# Fitting a helical minibinder to a DinB-like domain

How does a small protein cover a water-repelling patch while also satisfying the charges around it? That is the problem posed by this site on a bacterial DinB-like domain-containing protein, where aromatic and aliphatic side chains lie among lysines, an arginine and glutamates. All structures and outcomes described here are computed, and no measurement of affinity backs them.

The target sequence is: MRTLVICLLAPAIAAMAQENPLSTFNKRAYGQMKSWILTSAEKMPAENYSFKPTDSIRSFGQLVGHVGDAQYIFCSVALGEKNPTPKIEETKSSKADLIASLKDAFAYCDKAYDTMNDTNGLQTVKMFGGDMAKFSVLSVNNMHASEHYGNIVTYLRLKNIVPPSSEQAPPAPAKK

The starting binder, 65 residues long, is: GHHHVSPQDRAKMQQYENMISNLKQLIEEAKQAADRDDEKVEELEDELKFMKEMYKDFLQKHVLQ

In silico complex, binder last:
């Protein structure tokens, strides 16, 4: 009977997404934002990286750099590492440099999401002058990335470029 | 027109102001430390800058606009 109970626990390994449901969903949401933001940066022509919808907001290039810098802010805290502080927004302006820096920023954050599980995600870290769960830090990073992807969509549309999220429309529903 | 600040928005403003005040205090403490760590100061300053941008966006969306 004890051996049978132990054997029944083994099938739970085949459902590893269920083992860490919160961390897996958090990582998947990050992966979607990473993909759409990177694709948006590739799709925007280099001559449009200086484009500002109004004079009072970031250019497209500054927005890409801002998203990149934010990855280091959130993910260094989640990893318990010193922030490398690349200052992408302040120091990079070309499409090529900004995309390379953004890829490096996401590669840095990939480590934070890849190492998070539903146990260590509950650990408390210091951020914004207070205590936050690691889940919360990485969720705020996802929310911030999503907010700025919404801004990026507007920049793309103003330049007559279809955003990546509009290219991944779900399949037509089955007729019933 | 005349904009009225809701109790929920006033509470959020106080939360932002508290976080900003705490970060400013941590930055000052890090700058005054006997063995100053300039990387820690820079990290806290980046957090403060980011929090101030979030607060400005909140104010524009919910209070001033």
């Amino acid at each position: 009977m004890r051996t049978l109970v132990i054997c029944l626990l083994a099938p739970a390994i085949a459902a590893m997404a269920q083992e860490n449901p919160l961390s897996t969903f958090n990582k998947r949401a990050y992966g979607q934002m990473k993909s759409w933001i990177l694709t948006s940066a590739e799709k925007m022509p280099a001559e449009n990286y200086s484009f500002k919808p109004t004079d009072s907001i970031r250019s497209f290039g500054q927005l890409v750099g801002h998203v990149g810098d934010a990855q280091y802010i959130f993910c260094s805290v989640a990893l318990g590492e010193k922030n490398p502080t690349p200052k992408i927004e302040e120091t990079k302006s070309s499409k090529a440099d900004l995309i390379a820096s953004l890829k490096d920023a996401f590669a840095y954050c990939d480590k934070a999401y890849d190492t998070m599980n539903d146990t260590n995600g509950l650990q408390t870290v210091k951020m914004f002058g207070g205590d936050m769960a690691k889940f919360s830090v990485l969720s705020v990073n996802n929310m911030h990335a999503s907010e700025h992807y919404g801004n990026i969509v507007t920049y793309l549309r103003l330049k007559n470029i279809v955003p990546p999220s509009s290219e991944q429309a779900p399949p037509a529903p089955a007729k019933k | 027109g005349h904009h009225h600040v809701s109790p929920q928005d006033r509470a959020k403003m106080q939360q932002y102001e508290n976080m900003i005040s705490n970060l400013k205090q941590l930055i000052e403490e890090a700058k005054q430390a006997a063995d100053r760590d300039d990387e820690k100061v820079e990290e806290l300053e980046d957090e403060l800058k980011f929090m101030k941008e979030m607060y400005k966006d909140f104010l524009q969306k919910h209070v001033l606009q």

Each variant is compared with the working design, meaning the best one up to that point.

## The hydrophobic centre

What does M51L, in the binder's second helix, do to the starting design? It brings a predicted gain and is carried forward. The start has no reliably placed complex, whereas the variant settles with Leu51 against the target's loop residue Phe128. Leucine is less flexible than methionine and may offer the ring a firmer surface, though there are no earlier contacts to compare.

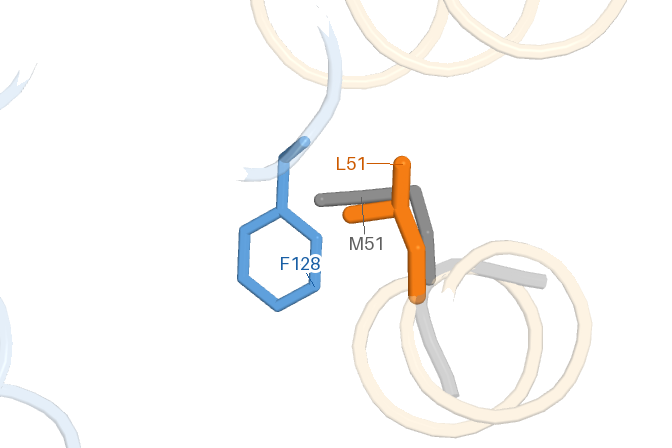
The M51L swap beside target Phe128, with the old side chain in gray, the new one in orange and the target in blue. The close-ups each come from a single predicted structure, whose polar contacts are dashed; only those that persist from model to model count as bonds in the text.

How does F50L fare, one position earlier? Predicted binding is much stronger, and the swap joins the working design. Phe50 touches the target's His66, Ala70, Ile73, Phe74, Phe128 and His144, of which Leu50 keeps Ile73, Phe74 and His144. Meanwhile, binder Glu43 comes into contact with target Lys82 and Asn83. The smaller side chain may let the helix seat better, so a residue that touches more is not necessarily a better fit.

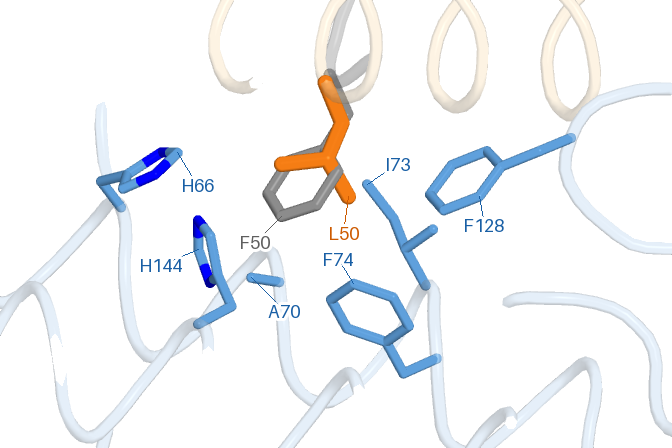
F50L among target His66, Ala70, Ile73, Phe74, Phe128 and His144.

## The charged flanks

Does shortening an acid in the second helix with E39D matter? Computed binding stays about level, so Glu39 remains. Either acid lies against the target's Lys82 and forms a salt bridge with it, probably because the flexible lysine can accommodate both lengths.

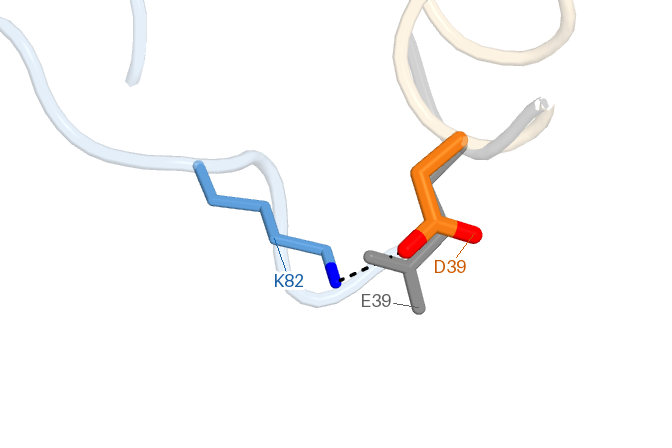
E39D next to target Lys82.

What happens when E43H+E53R replaces two other acids on that helix? The result is a large predicted loss, and neither swap is kept. In the working design, Glu43 touches target Lys82 and Asn83 and hydrogen-bonds to the Asn83 backbone, while Glu53 pairs with target Arg58. The variant cannot be placed with confidence. An arginine facing Arg58 could be repelled, but the effects of the two swaps cannot be separated.

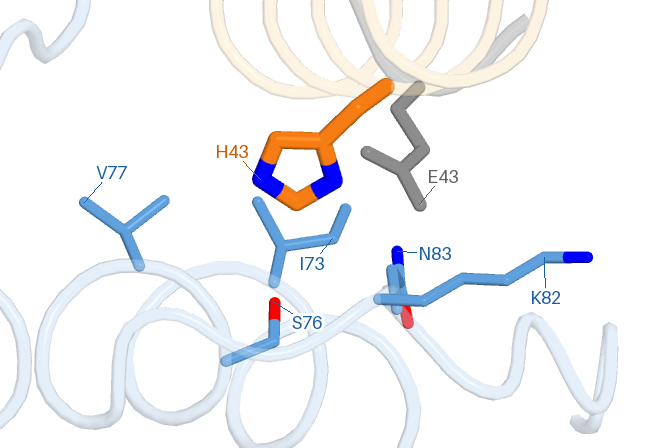
E43H with target Ile73, Ser76, Val77, Lys82 and Asn83.

## Around the target's Phe128

What follows from introducing a charge with L51K? Computed binding goes down sharply, and Leu51 stays. Lysine still reaches Phe128, but the binder's Met19, Asn22 and Glu43 lose contact with target Phe128, Gly129 and Lys82, respectively. The cost of partly burying a charge plausibly shifts the binder.

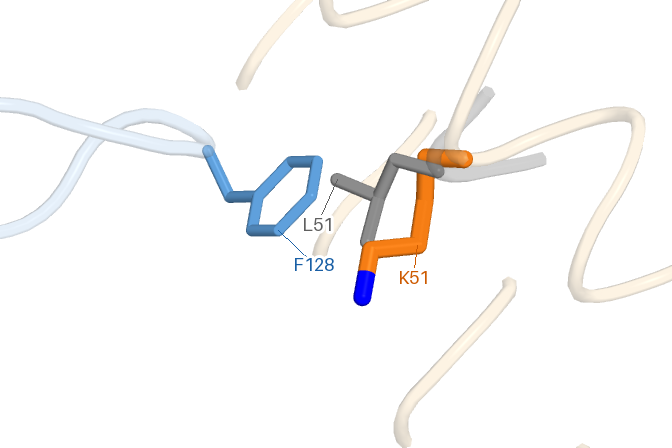
L51K beside target Phe128.

How about M19I, an exchange of hydrophobic residues in the first helix? The predicted effect is strongly negative, so Met19 is retained. Both side chains meet Phe128, yet with isoleucine the binder's Asn22 parts from target Gly129, and its Glu43 from target Lys82. Isoleucine branches close to the backbone and may fit poorly where methionine can bend.

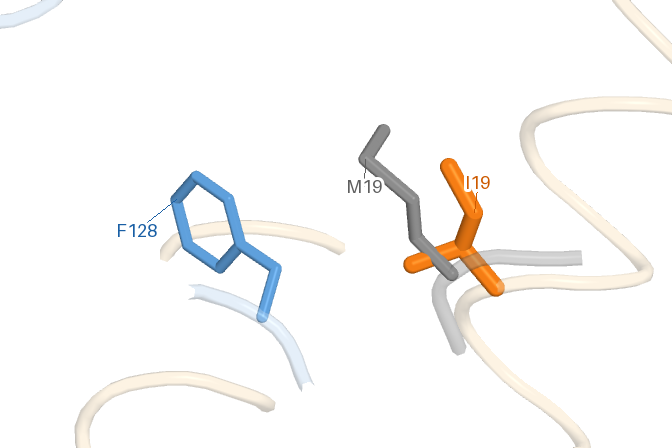
M19I beside target Phe128.

## The loop at Lys82 and Asn83

What does an aromatic ring do in the second helix, with E43Y? Predicted binding is weaker, and the swap is dropped. Tyr43 rests against target Val77 and Asn83 but lacks glutamate's contact with Lys82 and its hydrogen bond to the Asn83 backbone. The new hydrophobic contact apparently does not repay those losses.

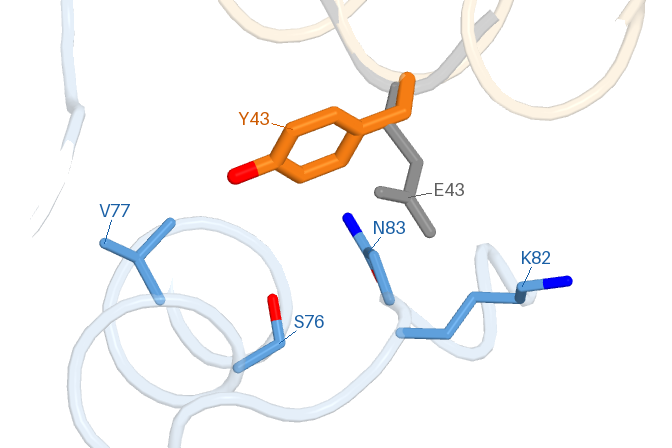
E43Y with target Ser76, Val77, Lys82 and Asn83.

And if two side chains on this helix shrink, with E43D+E53S? Computed binding goes up, and both swaps enter the working design. Asp43 keeps glutamate's contacts and adds a salt bridge to target Lys82, while Ser53 hydrogen-bonds to target Arg58 in place of the former salt bridge.

Other binder residues adjust as well. Glu42 switches from target Lys87 to Lys82, Glu39 gives up its bridge to Lys82, Asp46 gains a hydrogen bond to target Thr85, and Leu50 leaves target His144. The shorter acid may draw the loop into a better arrangement, but the predicted gain belongs to the pair.

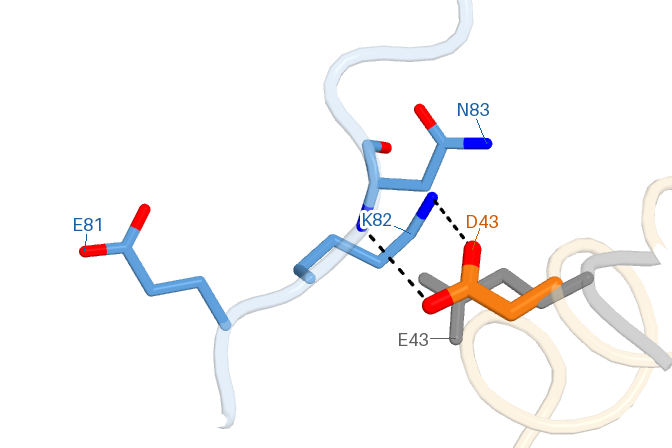
E43D with target Glu81, Lys82 and Asn83.

## The far end of the second helix

What comes of removing two charges with D57L+K61G? Predicted binding is far weaker, and the pair is set aside. Leu57 lies against target Glu147, relieving the close approach of like charges seen with Asp57. However, Gly61 has no stable target contact, whereas Lys61 forms a salt bridge with that same glutamate. The missing bridge and glycine's tendency to loosen helices could outweigh any relief, although leucine may also contribute.

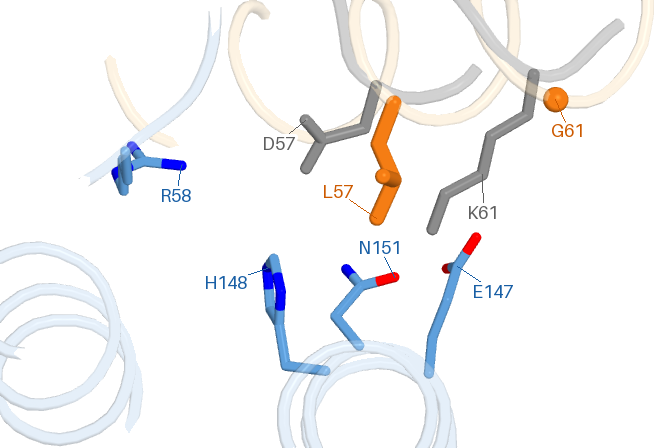
D57L+K61G near target Arg58, Glu147, His148 and Asn151.

Does the nearby swap Q60M make a difference? The predicted effect is essentially neutral, and Gln60 stays. Glutamine only grazes target Ser56 and Ile57, and methionine just brushes Ser56. Such a peripheral position seems to ask little of either side chain.

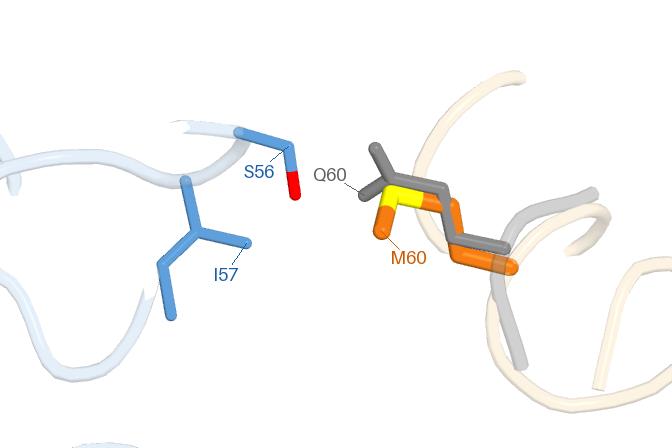
Q60M near target Ser56 and Ile57.

## Along the second helix's binding face

How does the site respond to L50W? There is a large predicted loss, so leucine is kept. In the working design, Leu50 now nestles against target Ile73, Phe74 and Phe128, but with tryptophan no dependable binding arrangement emerges. Together with the phenylalanine result, this suggests limited room for a ring.

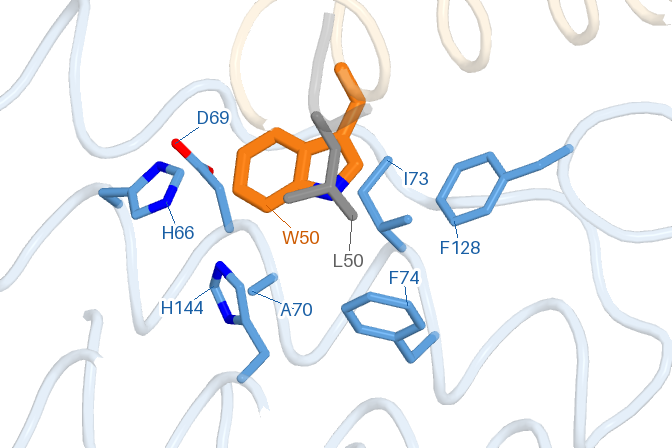
L50W among target His66, Asp69, Ala70, Ile73, Phe74, Phe128 and His144.

What about L50I, which changes shape at the same size? Computed binding falls steeply, and the working design stands. Ile50 retains leucine's partners and adds target Ala70. Elsewhere, binder Asp43 loses both its contact and its backbone hydrogen bond with target Asn83, and binder Asp46 loses its salt bridge to target Lys87. Branching next to the backbone may nudge the helix enough to disturb these polar links.

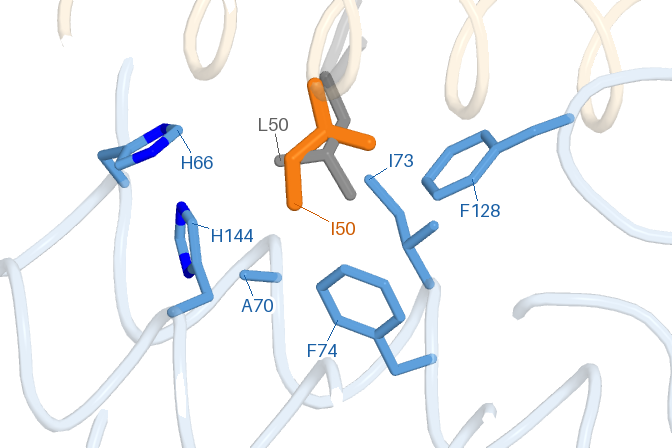
L50I among target His66, Ala70, Ile73, Phe74, Phe128 and His144.

Does the choice of base matter in K61R? Predicted binding is about the same, and Lys61 remains. Arginine preserves the salt bridge to target Glu147 and also lies against that residue, with no evident benefit. The charge seems to count more than the group carrying it.

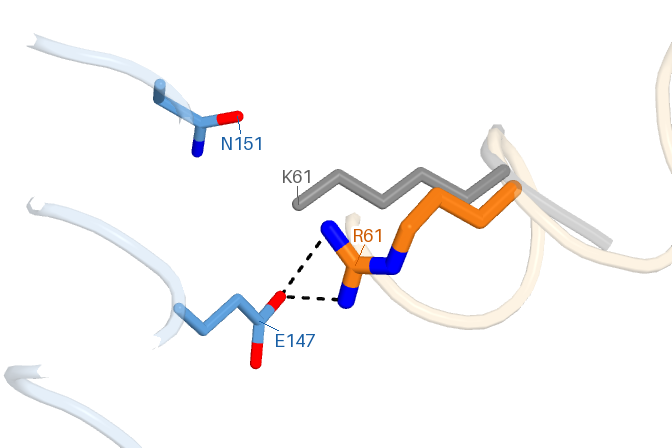
K61R near target Glu147 and Asn151.

Where does E47L+L51M lead? Its predicted effect is strongly negative, and neither swap is adopted. Binder Glu47 touches target Met127 and hydrogen-bonds to the Phe128 backbone, while Leu51 also meets Phe128. The variant has no convincing placement. A leucine side chain cannot make that hydrogen bond, and methionine at position 51 fares worse in the starting design, so either swap or both could be responsible.

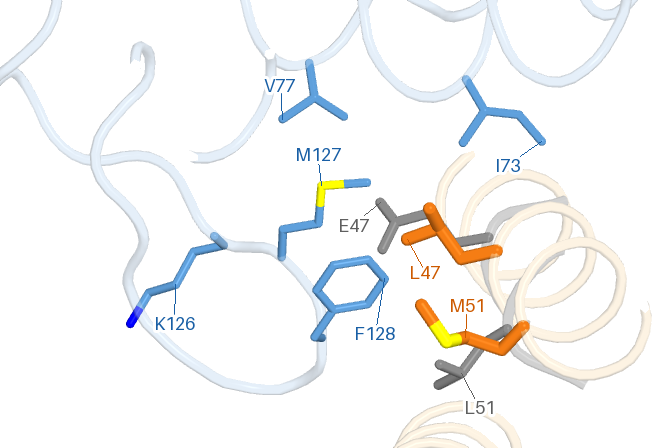
E47L+L51M with target Ile73, Val77, Lys126, Met127 and Phe128.

What if the side chain gets smaller, with L50V? Predicted binding is much weaker, and Leu50 is retained. Leucine's contacts with target Ile73, Phe74 and Phe128 give way to a complex too uncertain to interpret. Valine may be too short, and it shares isoleucine's branching near the backbone, which suits helices less well.

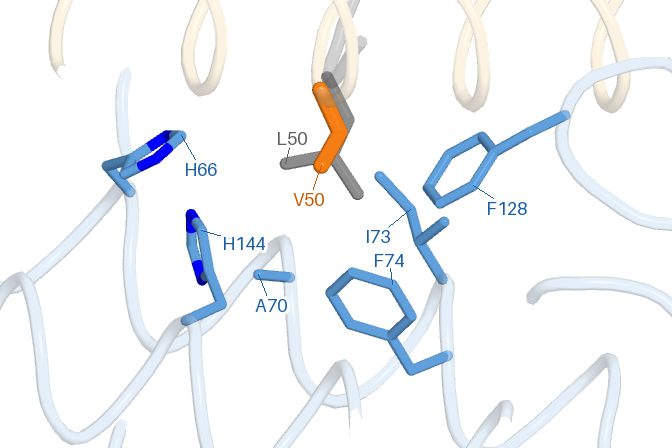
L50V among target His66, Ala70, Ile73, Phe74, Phe128 and His144.

## The whole interface

The best design overall carries E43D+F50L+L51M+E53S. It shows a large predicted gain over the start and has a confidently modelled interface.

Its sequence is: GHHHVSPQDRAKMQQYENMISNLKQLIEEAKQAADRDDEKVEDLEDELKLLKSMYKDFLQKHVLQ

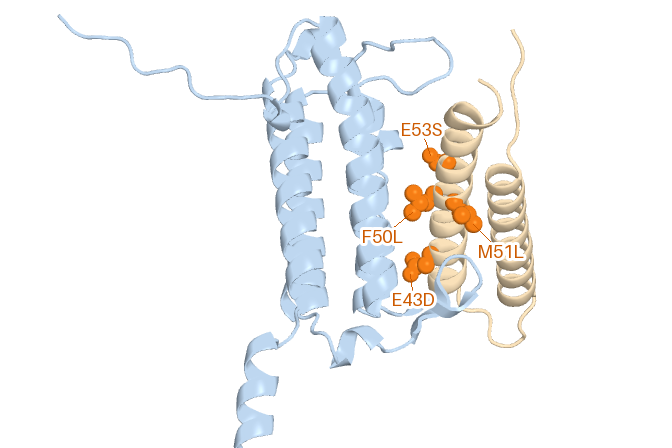
The final complex, with the target in pale blue, the binder in pale orange and side chains that differ from the start as orange spheres.

The predictions favor a precisely shaped hydrophobic centre. Binder position 50 does best with leucine against target Ile73, Phe74 and Phe128, far ahead of phenylalanine, tryptophan, isoleucine or valine. The binder's Leu51, Met19 and Met54 also gather around Phe128, while its Asn22 and Leu26 cover target Gly129. Lysine or methionine at 51 and isoleucine at 19 are best avoided.

Around that centre, the predictions favor polar partners for the target's charges and backbone. An acid at binder position 43 suits target Lys82 and Asn83, and the best combination tried has aspartate there with serine at 53 facing target Arg58. Binder Glu47 bonds to the Phe128 backbone, and lysine or arginine at 61 pairs with target Glu147. The binder's Glu42, Asp46 and Lys49 add salt bridges, though no variant tests them.

Position 39 accepts either acid, and position 60 takes glutamine or methionine. Swaps that strip away the polar links at 43, 47 or 61 all appear in variants with weaker predicted binding, mostly alongside a second swap, so the safer course is to preserve those links around the leucine centre.